The target is a DUF3558 domain-containing protein from Amycolatopsis. Its binding site is a face of beta strands, bordered by loops and a short stretch of helix, and the binder is a helical miniprotein of 84 residues.

Target sequence: MNRRRILPMIATALCGALATTGCTTATAGTPGPASGLSPGTDVFAGMNACRVLDQLLTGQGFNPGENKSARNECTANKSRYGAYSLALDPVQGLAAFRENNPGAAQIRINDRPGLYIYDTGFQLCALAIEITEQSRVLVIASMINSPQDQTCHNAKSLAERLEPSLPTPP

Starting binder: NKRRKKMKRLRKALKKQLKKAKKAIKKKKKKAKKKGKKGKSEDEVDDLEDQLQFLQAHVEMLMDQGDEPDVENLLLKIAKLAAA

Predicted structure:
């Protein structure tokens, strides 16, 4: 298994690479880290909000999700229908959501505690799902020409479909 | 506390700018329908409405996370949509 420092070229490393390659163990095609949550610090390690959101919206005519910040978040829209946003927040729990949204109502998403509120100024529904006391998932629905009840129903429905894939607290 | 007050002012400014953008887009939709056959004009207005809907969802998420610099950038983008 000698790598030849001088002779190139054949590149591609098929060989020495036997041990390698893992191929590219870094291949993005692998679903996130198997089962194990990273110990301790980020409950969403190995999860990407755009990948999750695009998967939830597959086949429904949404444009690919976009992340426009440094946080683990994503927004996707469907022409003439509306938009969804998803944030995987490892440092803010439901208490922070309630502090920012004092009128938020309690809800359960499957068996997880959650909060939601309709913002009349932005005409959208924001819904948070608890992961730990210090982490949450935020789902936002913003629908074109839909009333408040339908908009929050849409946020709840997406959250219910998302919930089975969310981390279990350690 | 100064940061919470600044974010409160930014939220108010964003809601005001969103109202302006929605109103401007409604006007453009009415004009596009009256012109009738300008499919491009209707498609362009629908694109603006879709962009606004995207920004609304994104703005609320950033406001909830407290990302002040990104919120100011979105305020500018919404103002540009209102002007288009």

All structures and outcomes here are inferred from computer predictions, and none is measured. Each mutant is built on and compared with the reference, the best design so far. Mutations are always in the binder, and the residues they contact belong to the target.

Q: What does glutamate 49 to glutamine do?

A: Glu49, in the binder's second helix, rests against the target's Ile144. Predicted affinity is essentially unchanged, and the starting design remains the reference. Gln49 keeps the contact, which apparently needs no charge.

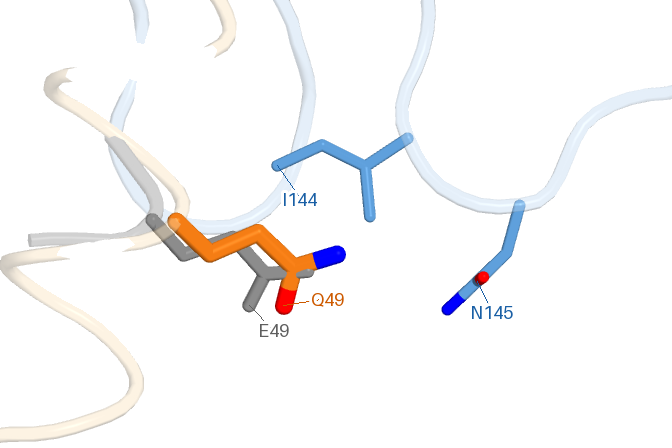
Glutamate 49 to glutamine near Ile144 and Asn145, with the old side chain gray, the new one orange and target residues blue. These views use one predicted model apiece and draw its polar contacts as dashes; the text counts only contacts that most of the models share.

Q: What about alanine 57 to leucine?

A: Ala57, midway along that helix, hydrogen-bonds through its backbone to the target's Ser85. The mutant comes out far behind in the prediction. The model cannot place it confidently, so there are no reliable contacts to explain why.

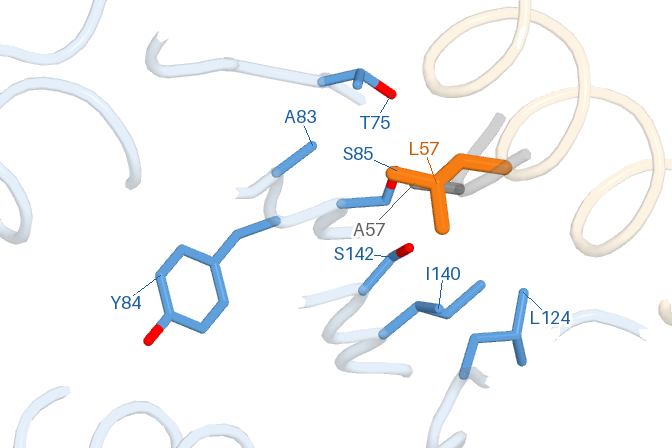
Alanine 57 to leucine, with target Thr75, Ala83, Ser85 and Ile140.

Q: How does phenylalanine 54 to methionine fare with glutamine 65 to aspartate?

A: Phe54 lies against the target's Glu66, Lys68 and Thr75, while Gln65 touches Arg71 and bonds to it through the backbone. The pair is computed to be strongly unfavorable, leaving no dependable binding mode. Losing the ring or adding the charge could be responsible.

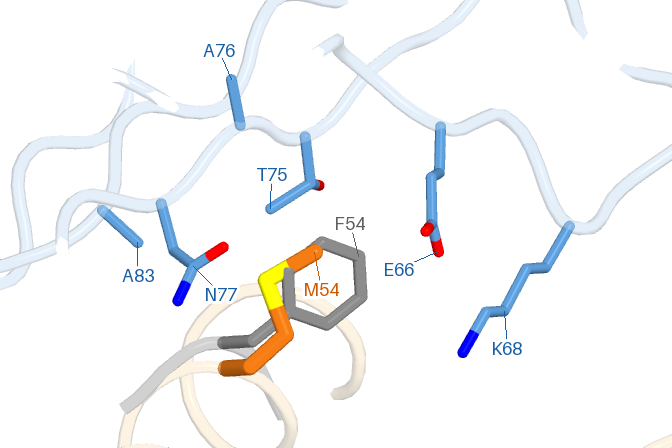
Phenylalanine 54 to methionine, with target Glu66, Lys68 and Thr75.

Q: And glutamine 56 to glutamate with histidine 58 to asparagine?

A: Gln56 hydrogen-bonds to the target's Ser142 and the backbone of Phe122. His58 leans on Lys68 and bonds to Glu73. Predicted affinity decreases sharply, and the binder's placement becomes uncertain. Glutamate lacks glutamine's hydrogen bond donor and asparagine has less reach than histidine, so either might be costly.

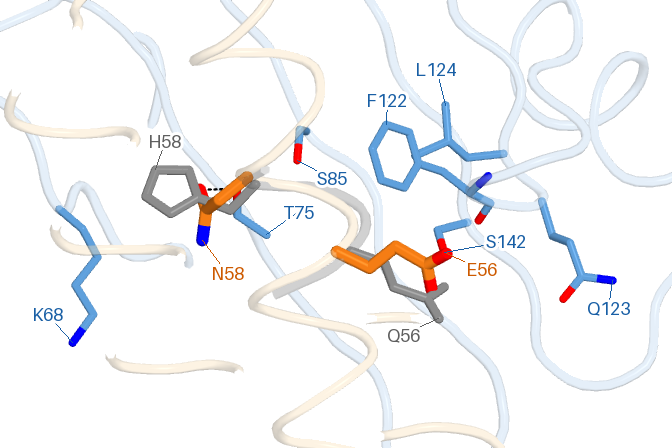
Glutamine 56 to glutamate and histidine 58 to asparagine, with target Lys68, Phe122 and Ser142.

Q: What follows from arginine 4 to asparagine and leucine 18 to isoleucine?

A: Both sit in the first helix, where Arg4 forms a salt bridge with the target's Glu99 and Leu18 touches Phe122. The prediction is about level, so neither is kept. Asn4 has no lasting contact and Ile18 still meets Phe122, suggesting that the salt bridge is dispensable.

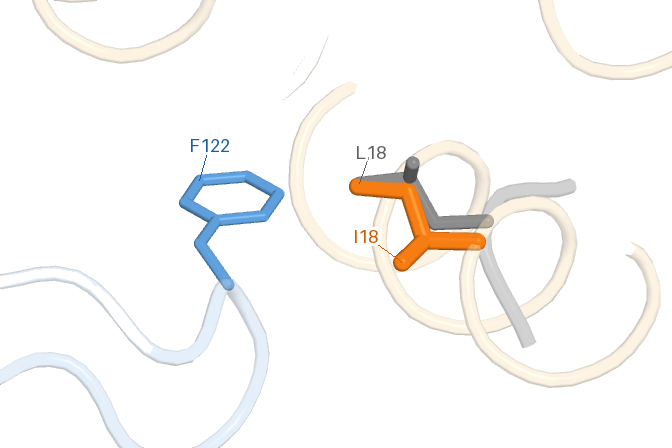
Leucine 18 to isoleucine beside target Phe122.

Q: What happens with glutamine 53 to asparagine and methionine 61 to glycine?

A: Gln53 bonds to the target's Ser142 and touches Ile144, while Met61 lies across Glu73, Ala87 and Leu138. This mutant falls far behind, with no trustworthy predicted arrangement. Glycine removes packing and tends to loosen helices, though the shorter amide at 53 may also contribute.

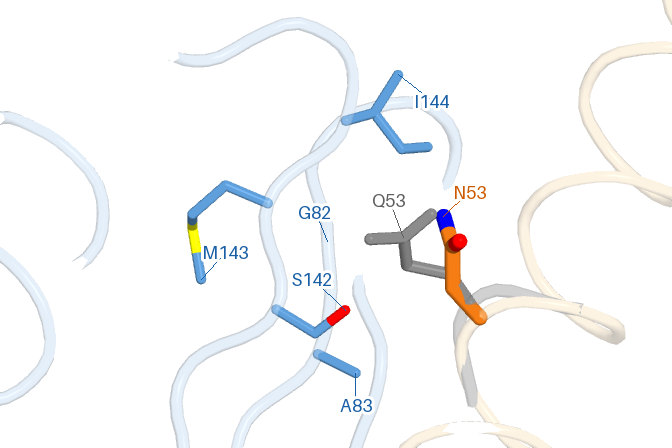
Glutamine 53 to asparagine, overlaid on the earlier design's pose, with target Ser142 and Ile144.

Q: What about phenylalanine 54 to glutamine with glutamine 56 to glutamate?

A: Phe54 covers the target's Thr75 and nearby loop residues, and Gln56 bonds to Phe122 and Ser142. Predicted affinity drops steeply, and the model finds no convincing fit. Both mutants containing Glu56 fare poorly, but neither isolates it.

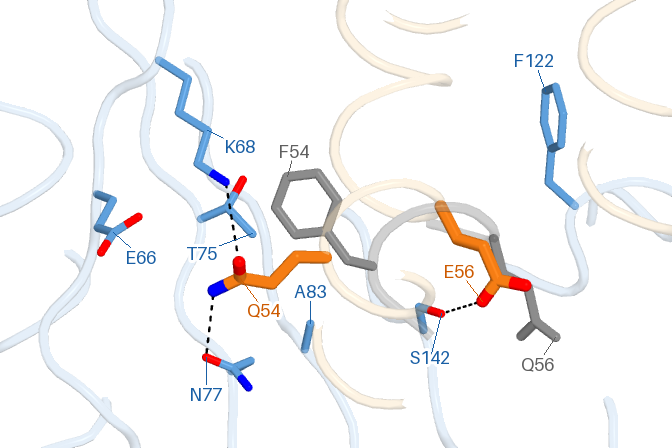
Phenylalanine 54 to glutamine and glutamine 56 to glutamate, with target Thr75, Phe122 and Ser142.

Q: What does phenylalanine 54 to leucine do alone?

A: The Phe54 ring spans the target's Glu66, Lys68 and Thr75. The mutation is computed to be highly unfavorable, and the docking is unreliable. Being hydrophobic seems insufficient here, and the ring's size or flatness probably matters.

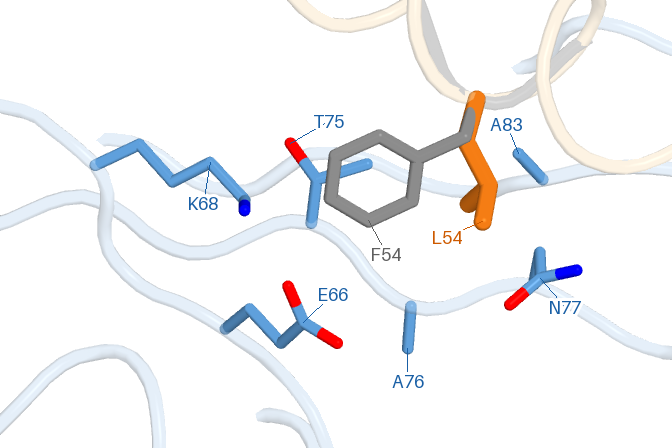
Phenylalanine 54 to leucine, overlaid on the earlier design's pose, with target Glu66, Lys68 and Thr75.

Q: And phenylalanine 54 to tyrosine with arginine 4 to glutamine?

A: Phe54 occupies the same patch, and Arg4 pairs with the target's Glu99. The mutant comes out far behind in the prediction, without a settled position. Since an earlier mutant tolerates losing Arg4, suspicion falls on tyrosine's added hydroxyl, although it is not tested alone.

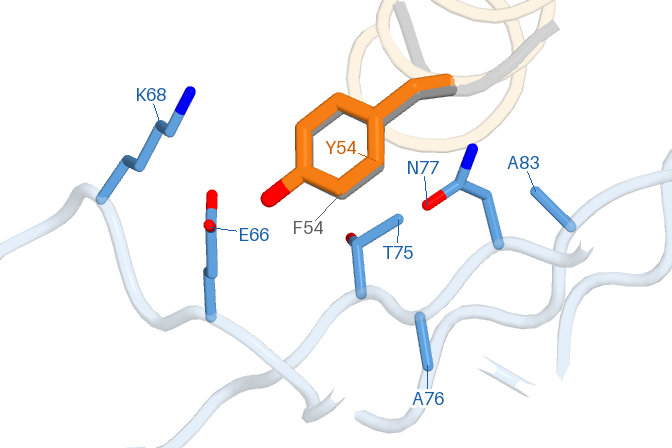
Phenylalanine 54 to tyrosine, with target Glu66, Lys68 and Thr75.

Q: How does lysine 15 to glutamate fare with aspartate 43 to alanine?

A: Lys15, in the first helix, forms a salt bridge with the target's Asp119 and touches Gly121 and Phe122. Asp43, in the second, only grazes Arg80. Predicted affinity decreases greatly, and no clear binding mode remains. Repulsion from Asp119 is conceivable, but the two mutations cannot be separated.

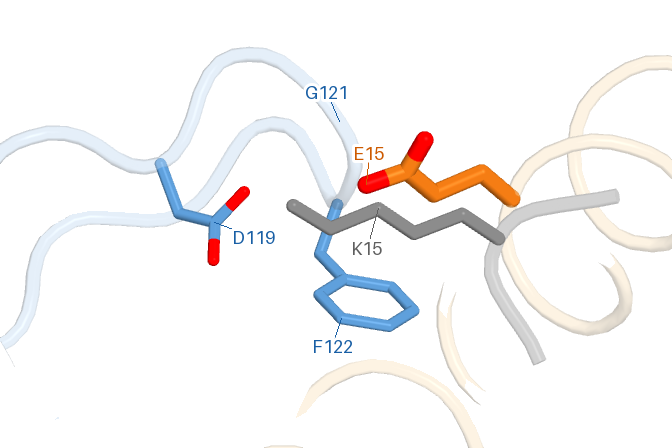
Lysine 15 to glutamate, with target Asp119, Gly121 and Phe122.

Q: What comes of lysine 22 to arginine and glutamate 49 to lysine?

A: Lys22 hydrogen-bonds to the target's Gln123, and Glu49 rests on Ile144. The pair is computed to be unfavorable and is dropped. Arg22 keeps its bond and adds one to the Gly121 backbone, while Lys49 only brushes Ile144 and Asn145. That lost packing may count, but with new salt bridges to Arg80 appearing elsewhere, the contacts give no clear explanation.

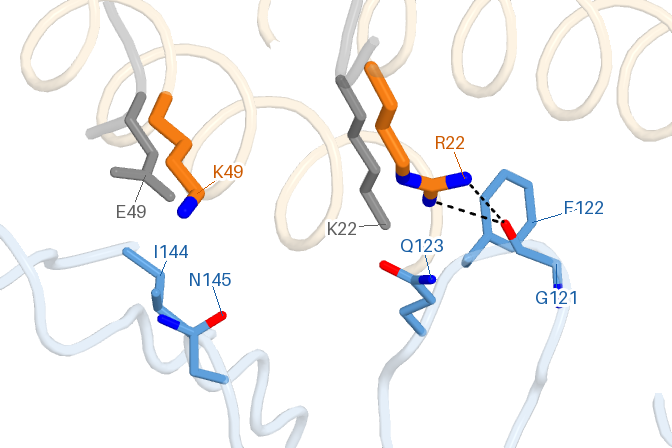
Lysine 22 to arginine and glutamate 49 to lysine, with target Gly121, Gln123 and Ile144.

Q: What about alanine 57 to isoleucine with aspartate 64 to asparagine?

A: Ala57 has its backbone bond to the target's Ser85. Asp64 forms a salt bridge with Arg136, bonds to Asn100 and Asn101, and touches Leu138. The mutant comes out ahead in the prediction and becomes the reference. Ile57 reaches Thr75, Ala83, Ile140 and Ser142. Asn64 gives up the salt bridge but meets Phe97 and still bonds to Asn101. Fuller packing on the strands is a plausible cause, though neither mutation can be credited alone.

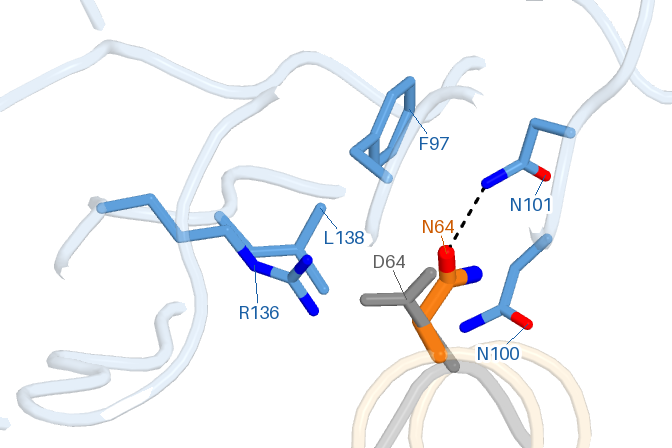
Aspartate 64 to asparagine, with target Phe97, Asn101, Arg136 and Leu138.

Q: What does lysine 15 to glutamate do alongside aspartate 50 to valine?

A: Lys15 pairs with the target's Asp119, and Asp50 lies against Ser79. Predicted affinity hardly moves, and the reference stands. Glu15 sits near the like-charged Asp119 but touches Gly121 and Phe122, while Val50 meets Asn77 and Ser79. Repulsion alone therefore seems an inadequate account of the earlier Glu15 result, where both the partner mutation and the reference differ.

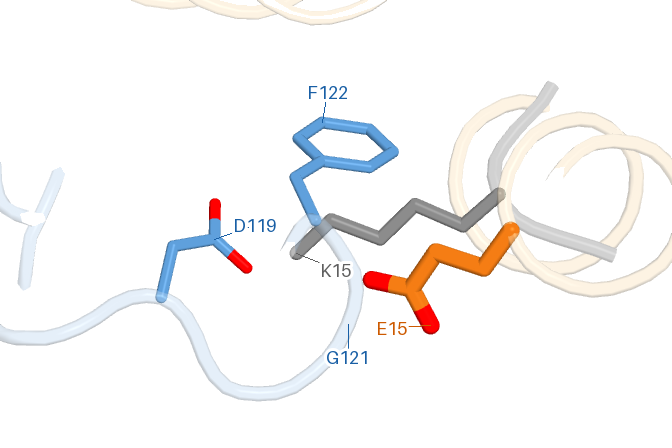
Lysine 15 to glutamate, with target Asp119, Gly121 and Phe122.

Q: And lysine 15 to valine with glutamine 65 to asparagine?

A: Lys15 contacts the target's Asp119 and Phe122, and Gln65 now engages Arg71, Glu73 and Gln92. Predicted affinity increases, and both mutations are carried forward. Val15 lies on Gly121 and Phe122, while Asn65 keeps the same partners and adds a backbone bond to Arg71. A compact nonpolar group may suit the Phe122 loop, but the gain could come from either mutation.

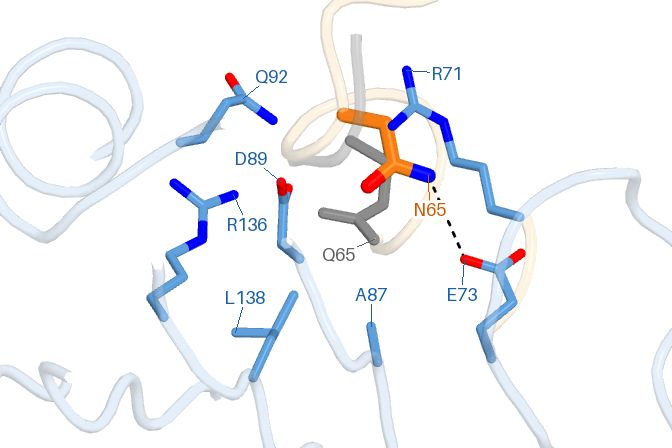
Glutamine 65 to asparagine, with target Arg71, Glu73 and Gln92.

Q: What happens with isoleucine 57 to leucine?

A: Ile57 touches the target's Thr75, Ala83, Ile140 and Ser142. The mutation is computed to be neutral, and isoleucine stays. Leu57 retains all but Thr75. Leucine fares very poorly here in the starting design, so its effect appears to depend on the rest of the binder.

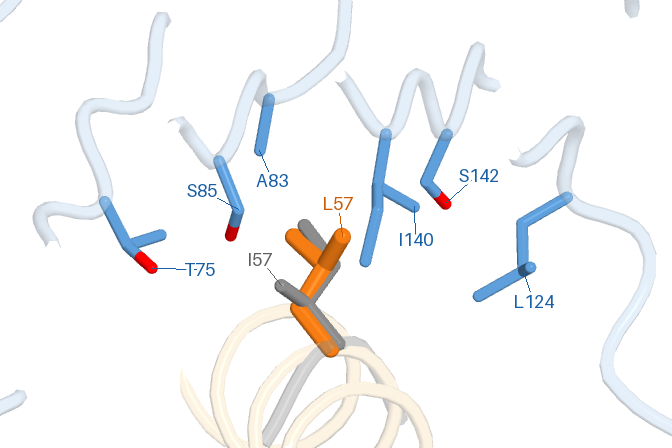
Isoleucine 57 to leucine, with target Thr75, Ala83, Ile140 and Ser142.

Q: What does glutamate 60 to phenylalanine do?

A: Glu60, in the second helix, lies against the target's Leu124 and Ile140, close to the negative Asp119. The mutation is computed to be favorable and joins the reference. Phe60 keeps those neighbors and adds Phe122 and Ala126, although the binder's Ile57 loses most of its packing. The ring probably helps by filling a largely hydrophobic patch while removing charge repulsion.

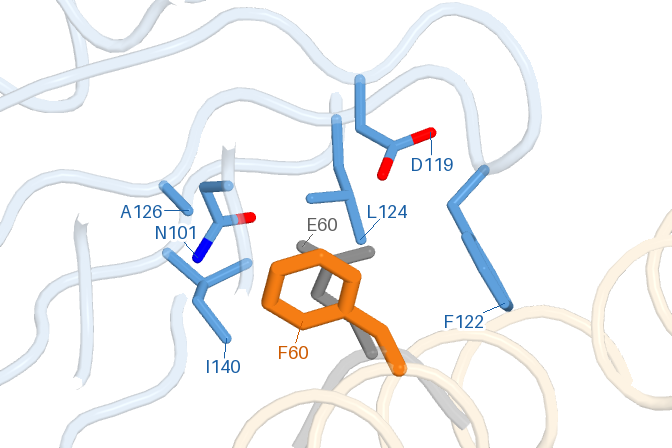
Glutamate 60 to phenylalanine, with target Asp119, Phe122, Leu124, Ala126 and Ile140.

Q: How about leucine 18 to tyrosine with asparagine 65 to threonine?

A: Leu18 rests on the target's Phe122, and Asn65 touches Arg71 and bonds to Glu73. The prediction is much the same, so neither is adopted. Tyr18 still meets Phe122, and Thr65 bonds to Arg71 in place of Glu73. Both positions seem to allow some variety.

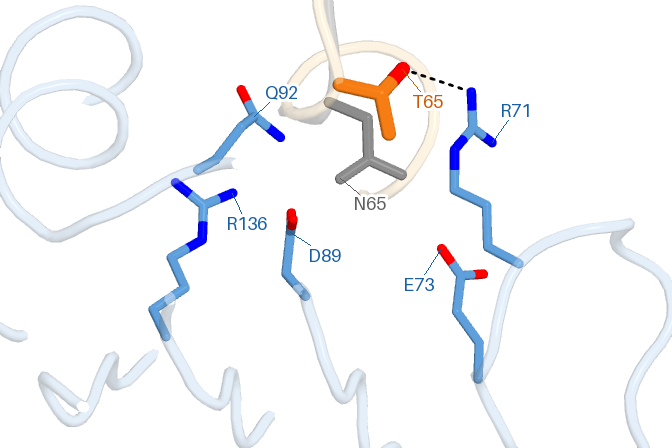
Asparagine 65 to threonine, with target Arg71, Glu73 and Gln92.

Q: What comes of aspartate 67 to threonine?

A: Asp67, in the loop after the second helix, forms a salt bridge with the target's Arg71. Predicted affinity holds steady, and aspartate stays. Thr67 hydrogen-bonds to Arg71, which appears to serve about as well.

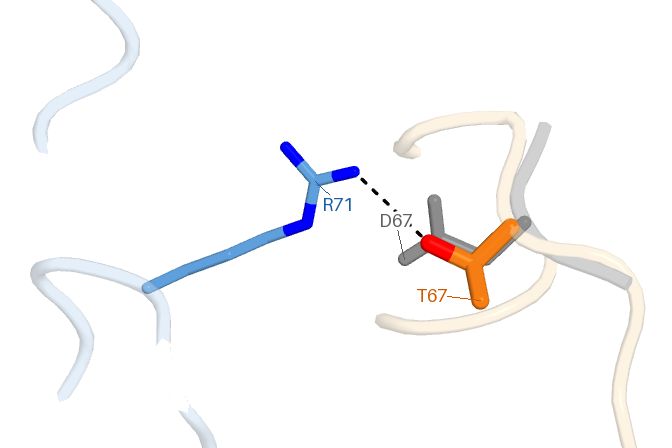
Aspartate 67 to threonine beside target Arg71.

The best design overall carries lysine 15 to valine, alanine 57 to isoleucine, glutamate 60 to phenylalanine, aspartate 64 to asparagine and glutamine 65 to asparagine. It comes out far ahead of the start in the prediction, with a confidently modelled interface.

Final binder: NKRRKKMKRLRKALVKQLKKAKKAIKKKKKKAKKKGKKGKSEDEVDDLEDQLQFLQIHVFMLMNNGDEPDVENLLLKIAKLAAA

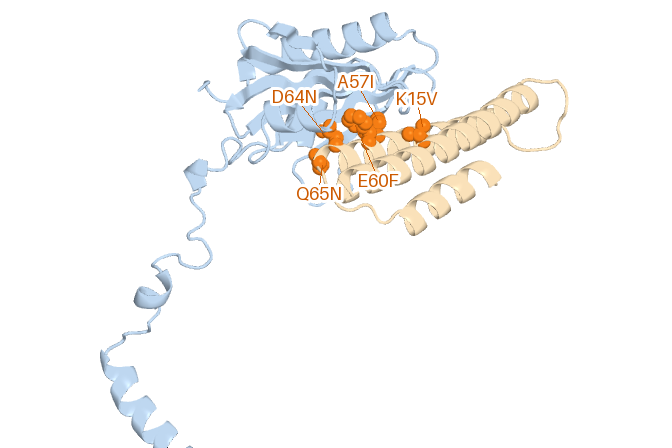
The final complex, with the target pale blue, the binder pale orange and the mutated side chains as orange spheres.

Against this target, the predictions favor a helix that lays nonpolar side chains across the strands. The clearest preferences are for phenylalanine at binder position 54, over the target's Thr75, and at 60, among Phe122, Leu124, Ala126 and Ile140. Isoleucine or leucine at 57 and methionine at 61 complete that face, while the binder's Val15 and Leu18 cover Phe122 from the first helix.

Around this core, the favored design uses neutral hydrogen-bonding groups: Gln53 and Gln56 toward the target's Ser142 and Phe122 backbone, and Asn64 and Asn65 toward Asn101 and Glu73. Salt bridges from binder positions 4, 15, 64 and 67 appear replaceable. The predictions argue against replacing Phe54 or keeping glutamate at 60. They also caution against glutamate at 56, glycine at 61 and lysine at 49, though each of these is seen only alongside another mutation.